User: The target is PurS, a subunit of phosphoribosylformylglycinamidine synthase: MSTIVVEVMPKAELLDPQGKAVAGALSRIGKGQFSGVRVGKRFELTVDGPIDDATRAAVREIADEILSNSVIEDVVGIHYPDEAGA

The binder starts as this nanobody: QVQLVESGGGLVQPGGSLRLSCAASGFSVEDDAMTWVRQAPGKGPEWIATIFISGRTHYDDSTKGRFTISRDNAKNTLYLQMTSLKPEDTALYYCAKEDGGYFVRSGGGYQYRGPGTQVTVSS

Predicted complex (target, then binder):
């Protein structure tokens, strides 16, 4: 079995309401030195077979179609930690 | 290992054009958000543009319309086409891959970046 990691972040040019809420909470408890917070998603996919080109294409497709909302988010990384150079 | 090597810099007159290349190895450029950054002497790094895995691009306002980020997945290479160059564009230009910093705009935190290629715009 192998693990595939997909990272998704809100688009940089758009408001991130969850990040804004966290920054506000930090300010209210006296930790206001943090000027901004951005919150994203990390997906860890488990694959039962070898990772071939078809699997890599499928991961890109589901990252764009299922794991992210392309209107408000970007897929910023897809990683294969069980491979050479991981 | 992850490696990024930039090329294509040089001396150019104002109004000129250059195309920078960033040859990547140890990972696939189509699997990461890829970024161009510049740093002038005595200044912090300045984010220029990012190309996301989907192919979507995002540019800093100061270079939008003059610079174009692109990639060639088959050659595993990132490009920056620069036109209408100005003296204030003089800087060391380098490419970076996502490293948990997600195209960090404040200029720090790129774990994987190349040594850069110098662009000098002067009359």
């Amino acid at each position: 079995m192998s693990t595939i990691v997909v990272e998704v972040m809100p688009k940089a040019e758009l408001l991130d309401p969850q990040g804004k809420a966290v920054a506000g909470a930090l300010s209210r408890i006296g930790k206001g030195q943090f000027s901004g917070v951005r919150v994203g998603k990390r997906f860890e996919l488990t694959v039962d077979g070898p990772i071939d080109d078809a699997t890599r294409a499928a991961v890109r497709e589901i990252a764009d179609e299922i794991l992210s909302n392309s209107v408000i988010e970007d897929v910023v990384g897809i990683h294969y930690p069980d491979e050479a150079g991981a | 290992q992850v490696q990024l090597v930039e090329s294509g810099g040089g001396l150019v007159q104002p109004g000129g054009s250059l195309r920078l290349s960033c040859a990547a190895s140890g990972f696939s450029v189509e699997d990461d958000a890829m970024t161009w950054v510049r740093q002038a002497p005595g200044k912090g790094p300045e984010w220029i543009a990012t190309i996301f895995i989907s192919g979507r691009t995002h540019y800093d306002d100061s270079t939008k319309g003059r610079f174009t980020i692109s990639r060639d997945n088959a050659k595993n290479t990132l490009y920056l086409q620069m036109t209408s160059l100005k003296p204030e564009d003089t800087a060391l230009y380098y490419c970076a891959k996502e490293d948990g910093g997600y195209f960090v705009r404040s200029g720090g935190g790129y774990q994987y970046r190349g040594p850069g290629t110098q662009v000098t715009v002067s009359s």

Where do they meet?

Model: The binder's CDR1 and CDR2 loops lie along the target strand from Asp74 to His79. The site also includes target Arg60, on a helix, and the target loop from Lys11 to Glu13, approached by CDR2 and CDR3. Numbering is sequential along each chain. All structures and outcomes here are predicted, and none rests on a binding measurement.

User: What does I53F do in CDR2?

Model: It comes out far behind in the prediction, so the starting design remains the baseline. Binder Ile53 rests against target Val75, Val76, Gly77 and Ile78, whereas the phenylalanine candidate cannot be placed reliably. The rigid ring is probably too bulky here.

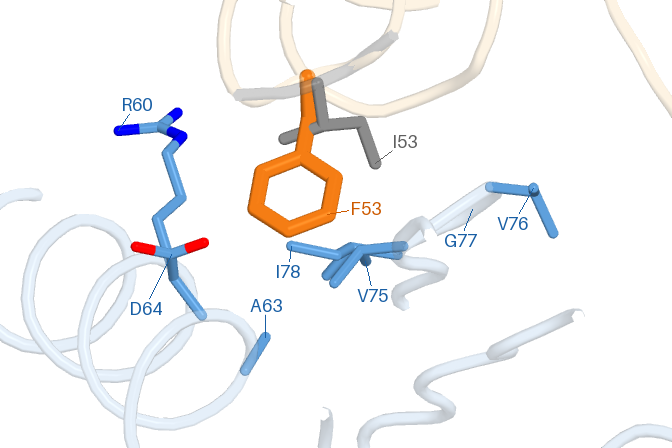
I53F overlaid on the earlier pose near target Val75 to Ile78, with the old side chain gray, the new one orange and target residues blue. In every panel, a dashed line is a polar contact in that particular model; only those that persist from model to model count as bonds in the text.

User: And A33Y, in CDR1?

Model: Predicted affinity decreases sharply. Binder Ala33 touches target Val76, and their backbones share a hydrogen bond. Tyrosine leaves no convincing complex, perhaps because backbones this close allow little room for a side chain.

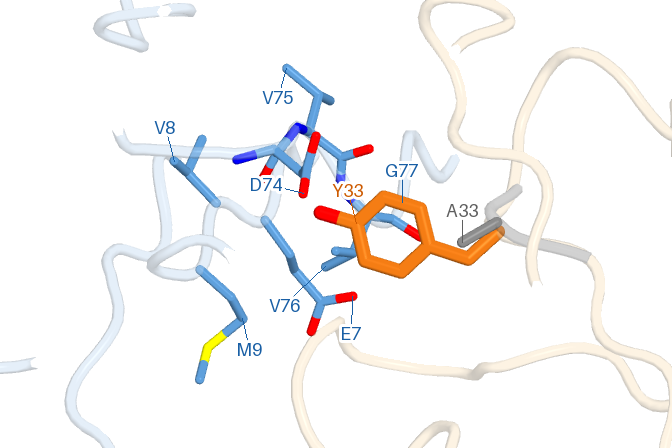
A33Y superimposed on the earlier pose, near target Glu7, Met9 and Val76.

User: What about I53L and H58L together?

Model: This candidate scores above the baseline, and both CDR2 replacements carry forward. Binder Leu53 covers the same strand residues as isoleucine. Binder His58 leans on target Glu13, while Leu58 only grazes target Ala12 and Glu13. These contacts do not explain the gain, and this comparison cannot credit either replacement alone.

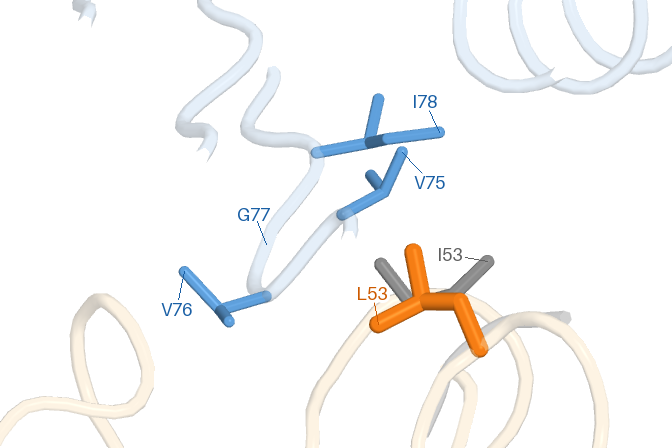
I53L beside target Val75, Val76, Gly77 and Ile78.

User: How does R56K fare?

Model: It is far less likely to bind, by the model. Binder Arg56, in CDR2, forms salt bridges with target Glu13 and Asp74 while lying against the like-charged target Lys11. Lysine keeps the charge but yields no dependable pose, suggesting that arginine's reach and broad, hydrogen-bonding tip matter.

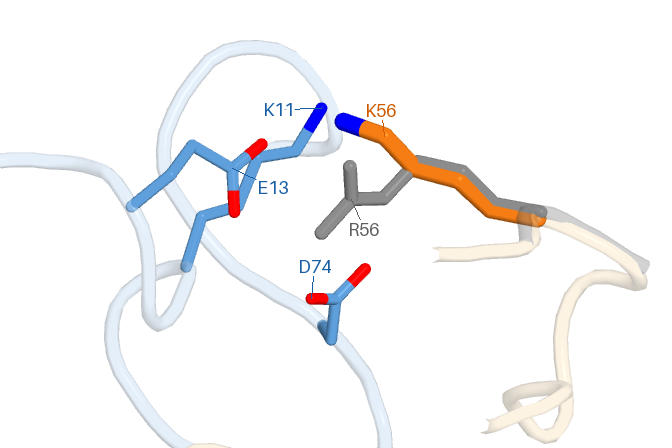
R56K overlaid on the earlier pose, with target Lys11, Glu13 and Asp74.

User: What happens with R105L in CDR3?

Model: It scores below the baseline. Binder Arg105 brushes target Ala12 and Glu13, while leucine makes no lasting contact. Losing a positive charge near that glutamate may be the cost.

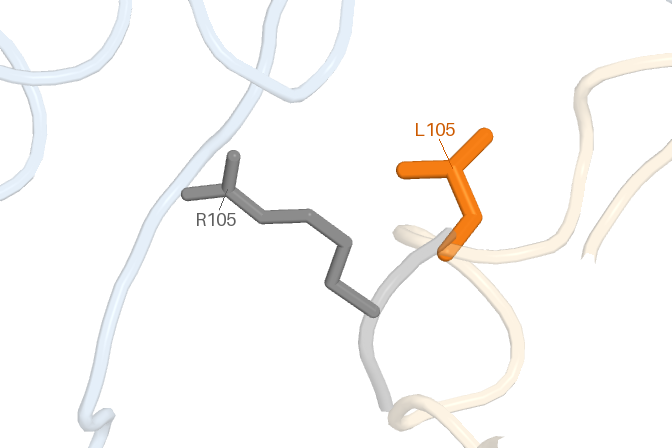
R105L, with the old binder laid onto the new pose and no target residue close enough to draw.

User: And G101V, in the same loop?

Model: It is predicted to be tolerated, with no gain to carry forward. Binder Gly101 skims target Val76, and valine finds no consistent partner, so its added hydrophobic surface apparently goes unused.

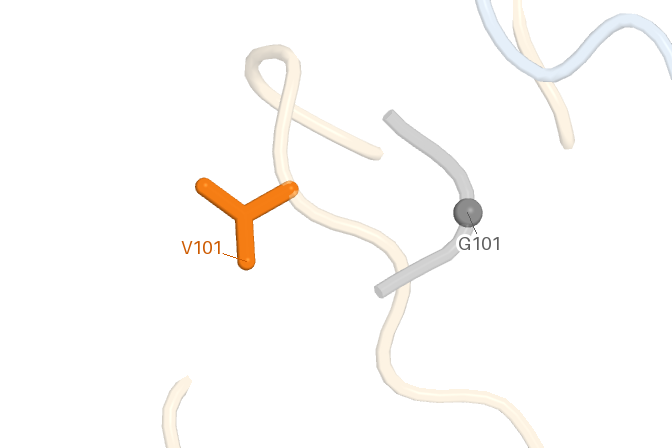
G101V, with the old binder overlaid on the new pose and no target residue within drawing range.

User: What does D31W do?

Model: This CDR1 replacement is predicted to be severely damaging. Binder Asp31 makes a salt bridge with target Arg60 and a backbone-to-backbone hydrogen bond with target Ile78. With tryptophan, no trustworthy pose emerges. It removes the charge pairing, and its bulk may also disturb the backbone alignment.

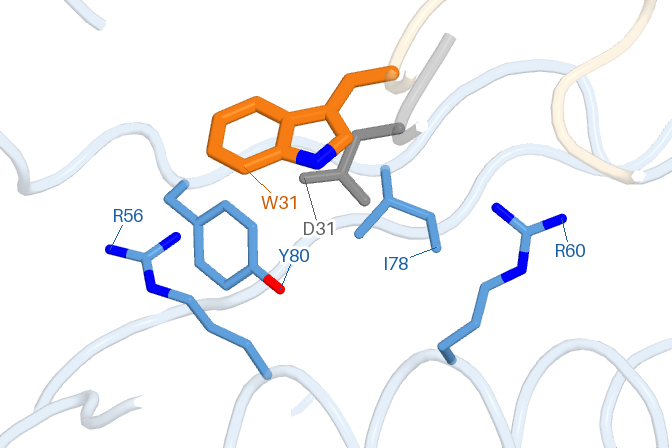
D31W with the target's Arg56, Arg60, Ile78 and Tyr80.

User: How about L53M?

Model: Predicted affinity decreases steeply. Binder Met53 still reaches target Val75 and Ile78 but loses leucine's contacts with target Val76 and Gly77. A branched side chain seems to fill this surface better than a flexible, linear one.

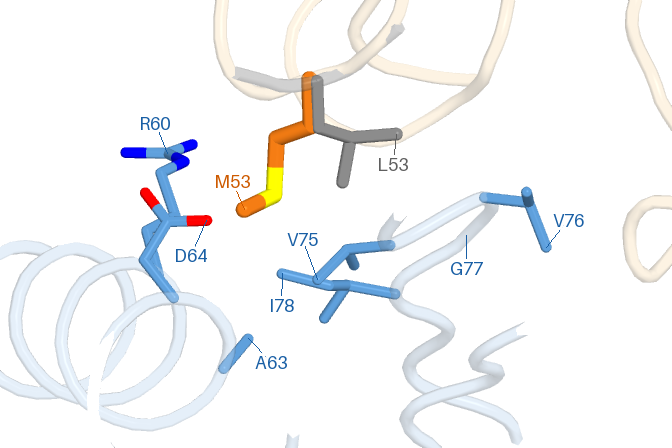
L53M near target Arg60, Asp64 and Val75 to Ile78.

User: And R105K?

Model: It scores about level with the baseline, which keeps arginine. Binder Lys105 loses the faint contact with target Ala12 but stays near target Glu13. Given the leucine result, positive charge may be what counts.

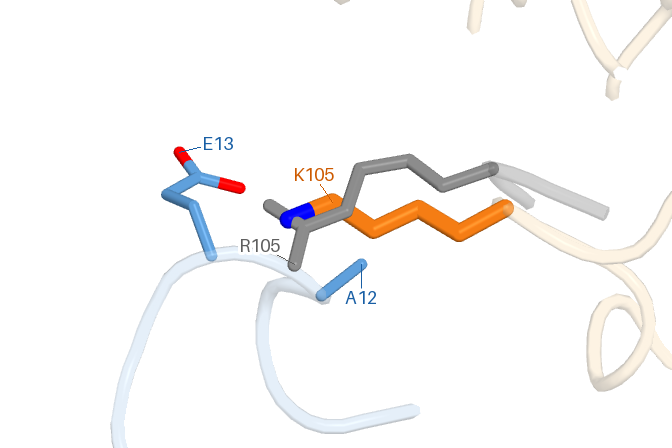
R105K beside target Ala12 and Glu13.

User: What comes of D32F in CDR1?

Model: It comes out ahead in the prediction and becomes the baseline. Binder Asp32 has only glancing contact with target Val76, Gly77 and His79, whereas Phe32 settles against the latter two. Glycine has no side chain, which plausibly leaves room for a flat ring over the strand.

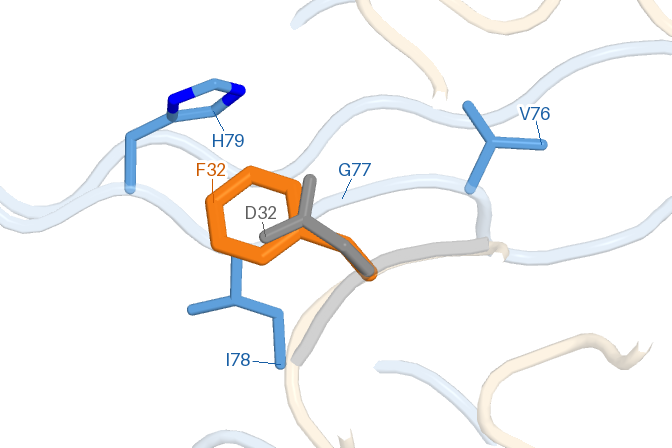
D32F with target Val76, Gly77, Ile78 and His79.

User: What about A33L next door?

Model: That candidate scores far below the baseline. Binder Leu33 still touches target Val76, but the backbone hydrogen bond disappears. Binder Phe32 also loses target Gly77, although binder Phe103 gains contact with target Ala12. As with tyrosine, extra bulk probably pushes the backbones apart.

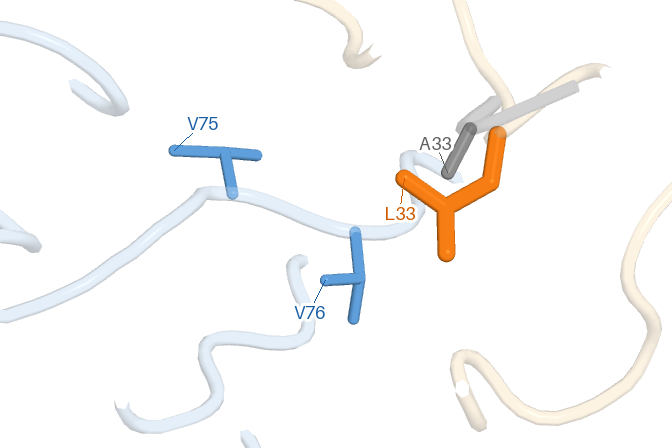
A33L beside target Val75 and Val76.

User: How does R105K behave with binder Phe32 present?

Model: Predicted affinity is essentially unchanged, and arginine stays. In this baseline, binder Arg105 lies against target Ala12 and Glu13 and hydrogen-bonds to the Ala12 backbone. Lysine merely brushes both, so that bond seems to contribute little.

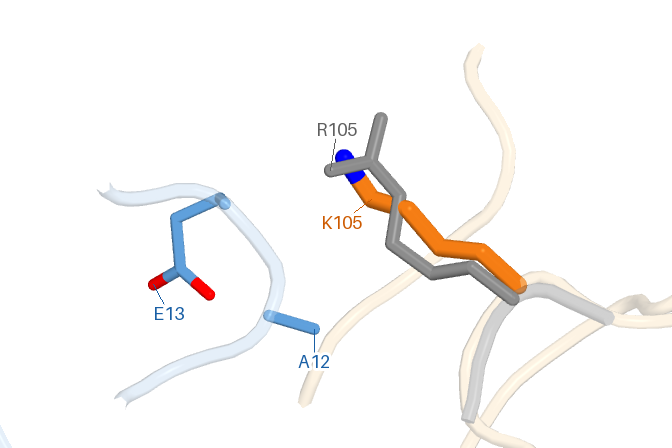
R105K near the target's Ala12 and Glu13.

User: And L58V?

Model: It comes out behind in the prediction. Binder Leu58 lightly touches target Ala12 and Glu13, while the shorter valine grazes only Glu13. A backbone hydrogen bond appears from binder Gly101 to target Arg38 without rescuing the candidate. Reach may matter, though such faint contacts are a thin explanation.

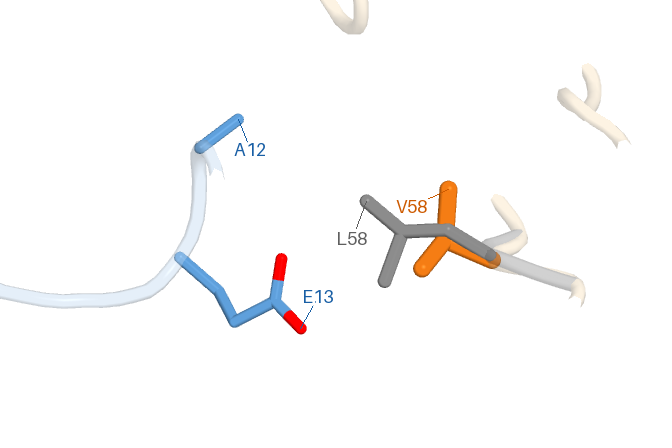
L58V with target Ala12 and Glu13.

User: What does F32H change?

Model: Very little: it is predicted to be tolerated, and the baseline keeps phenylalanine. Binder His32 holds the contact with target His79 but gives up target Gly77. A smaller, more polar ring apparently serves about as well.

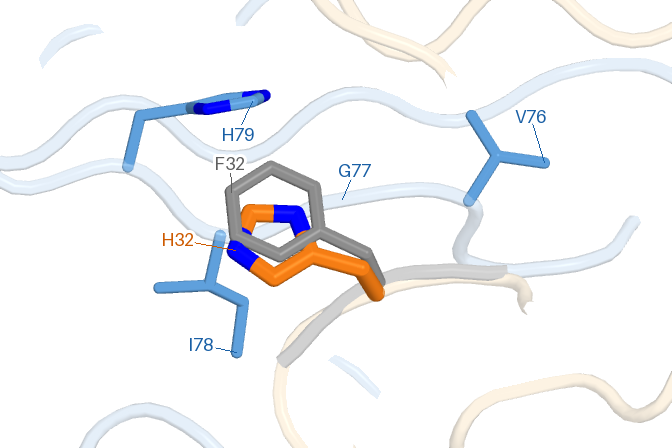
F32H along target Val76 to His79.

User: How does R56I fare?

Model: By the model, it is much less likely to bind. Isoleucine cannot reproduce the salt bridges from binder Arg56 to target Glu13 and Asp74, and the binder's placement becomes uncertain. Together with the lysine result, this suggests a need for both charge and shape.

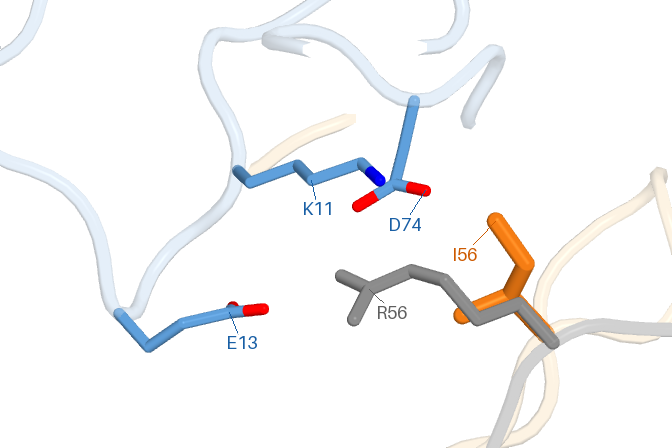
R56I superimposed on the earlier pose, with target Lys11, Glu13 and Asp74.

User: What about F52N combined with E98Y?

Model: The pair is predicted to be highly damaging and is not kept. In the baseline, binder Phe52 in CDR2 covers target Asp74 and Val76, while binder Glu98 in CDR3 just reaches that valine. The candidate has no reliable pose, and this comparison alone cannot divide the blame.

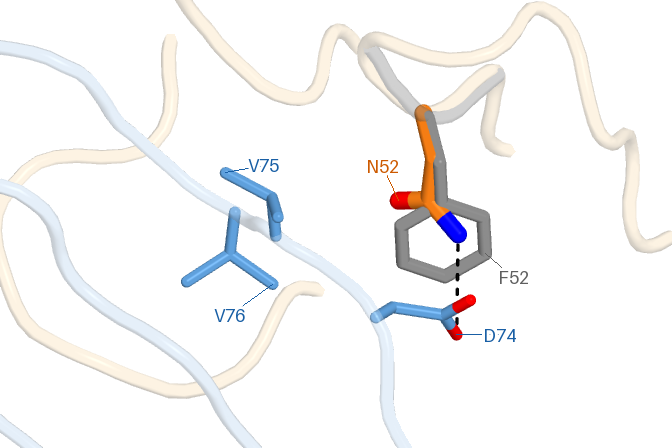
F52N near target Asp74, Val75 and Val76.

User: And E98Y alone?

Model: Predicted affinity increases, and the replacement joins the baseline. Where glutamate only skims target Val76, binder Tyr98 presses against both it and target Glu7, and hydrogen-bonds to Glu7. A ring with a hydroxyl plausibly suits this partly hydrophobic, partly acidic patch. That points to F52N as the harmful half of the pair, probably through lost aromatic packing.

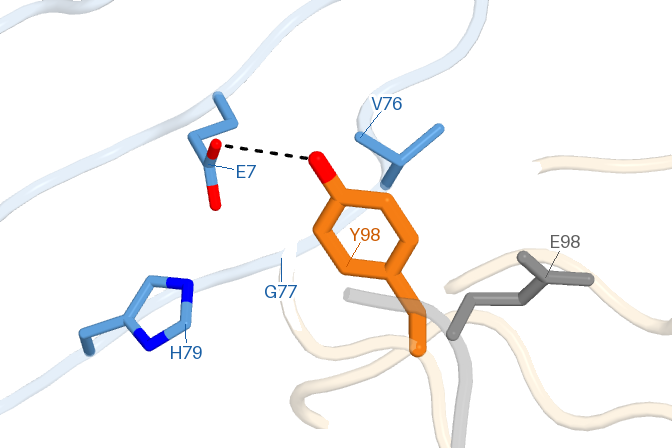
E98Y with target Glu7, Val76, Gly77 and His79.

User: What does L53I do on this baseline?

Model: It comes out about even in the prediction, so leucine stays. Either side chain spans target Val75 to Ile78. This hints that H58L supplies the earlier paired gain, although the surrounding binder now differs.

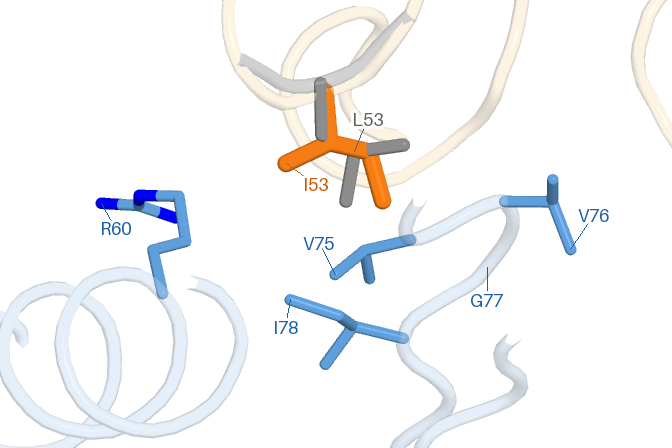
L53I beside target Arg60 and Val75 to Ile78.

User: Which candidate is best overall?

Model: The one carrying D32F, I53L, H58L and E98Y, which comes out far ahead of the start and has a confidently predicted interface: QVQLVESGGGLVQPGGSLRLSCAASGFSVEDFAMTWVRQAPGKGPEWIATIFLSGRTLYDDSTKGRFTISRDNAKNTLYLQMTSLKPEDTALYYCAKYDGGYFVRSGGGYQYRGPGTQVTVSS

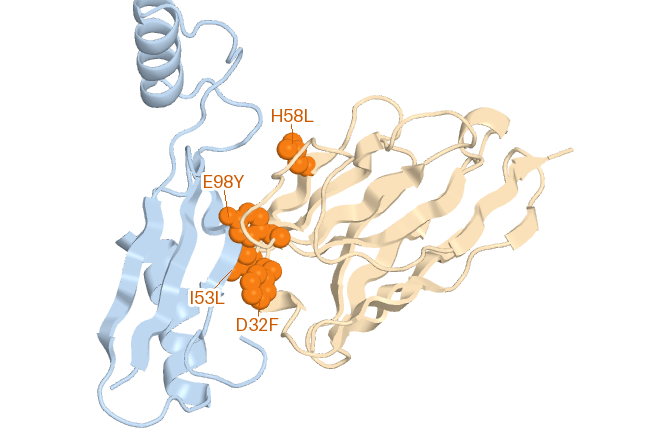
The whole final complex, with the target pale blue, the binder pale orange and side chains that differ from the start as orange spheres.

User: What does this target want from a binder?

Model: The predictions favor close backbone pairing with the target strand, through binder Asp31 and a small Ala33. Around that, they favor packing from a ring at binder position 32, phenylalanine at 52, leucine or isoleucine at 53, and tyrosine at 98. Charges flank this core: binder Glu30 and Asp31 pair with target Arg60, and binder Arg56 bridges target Glu13 and Asp74. At the edge, the predictions prefer leucine at binder position 58 and either arginine or lysine at 105.

The binder changes they most disfavor are bulk at 33, tryptophan at 31, phenylalanine or methionine at 53, probably asparagine at 52, and giving up Arg56, even for lysine.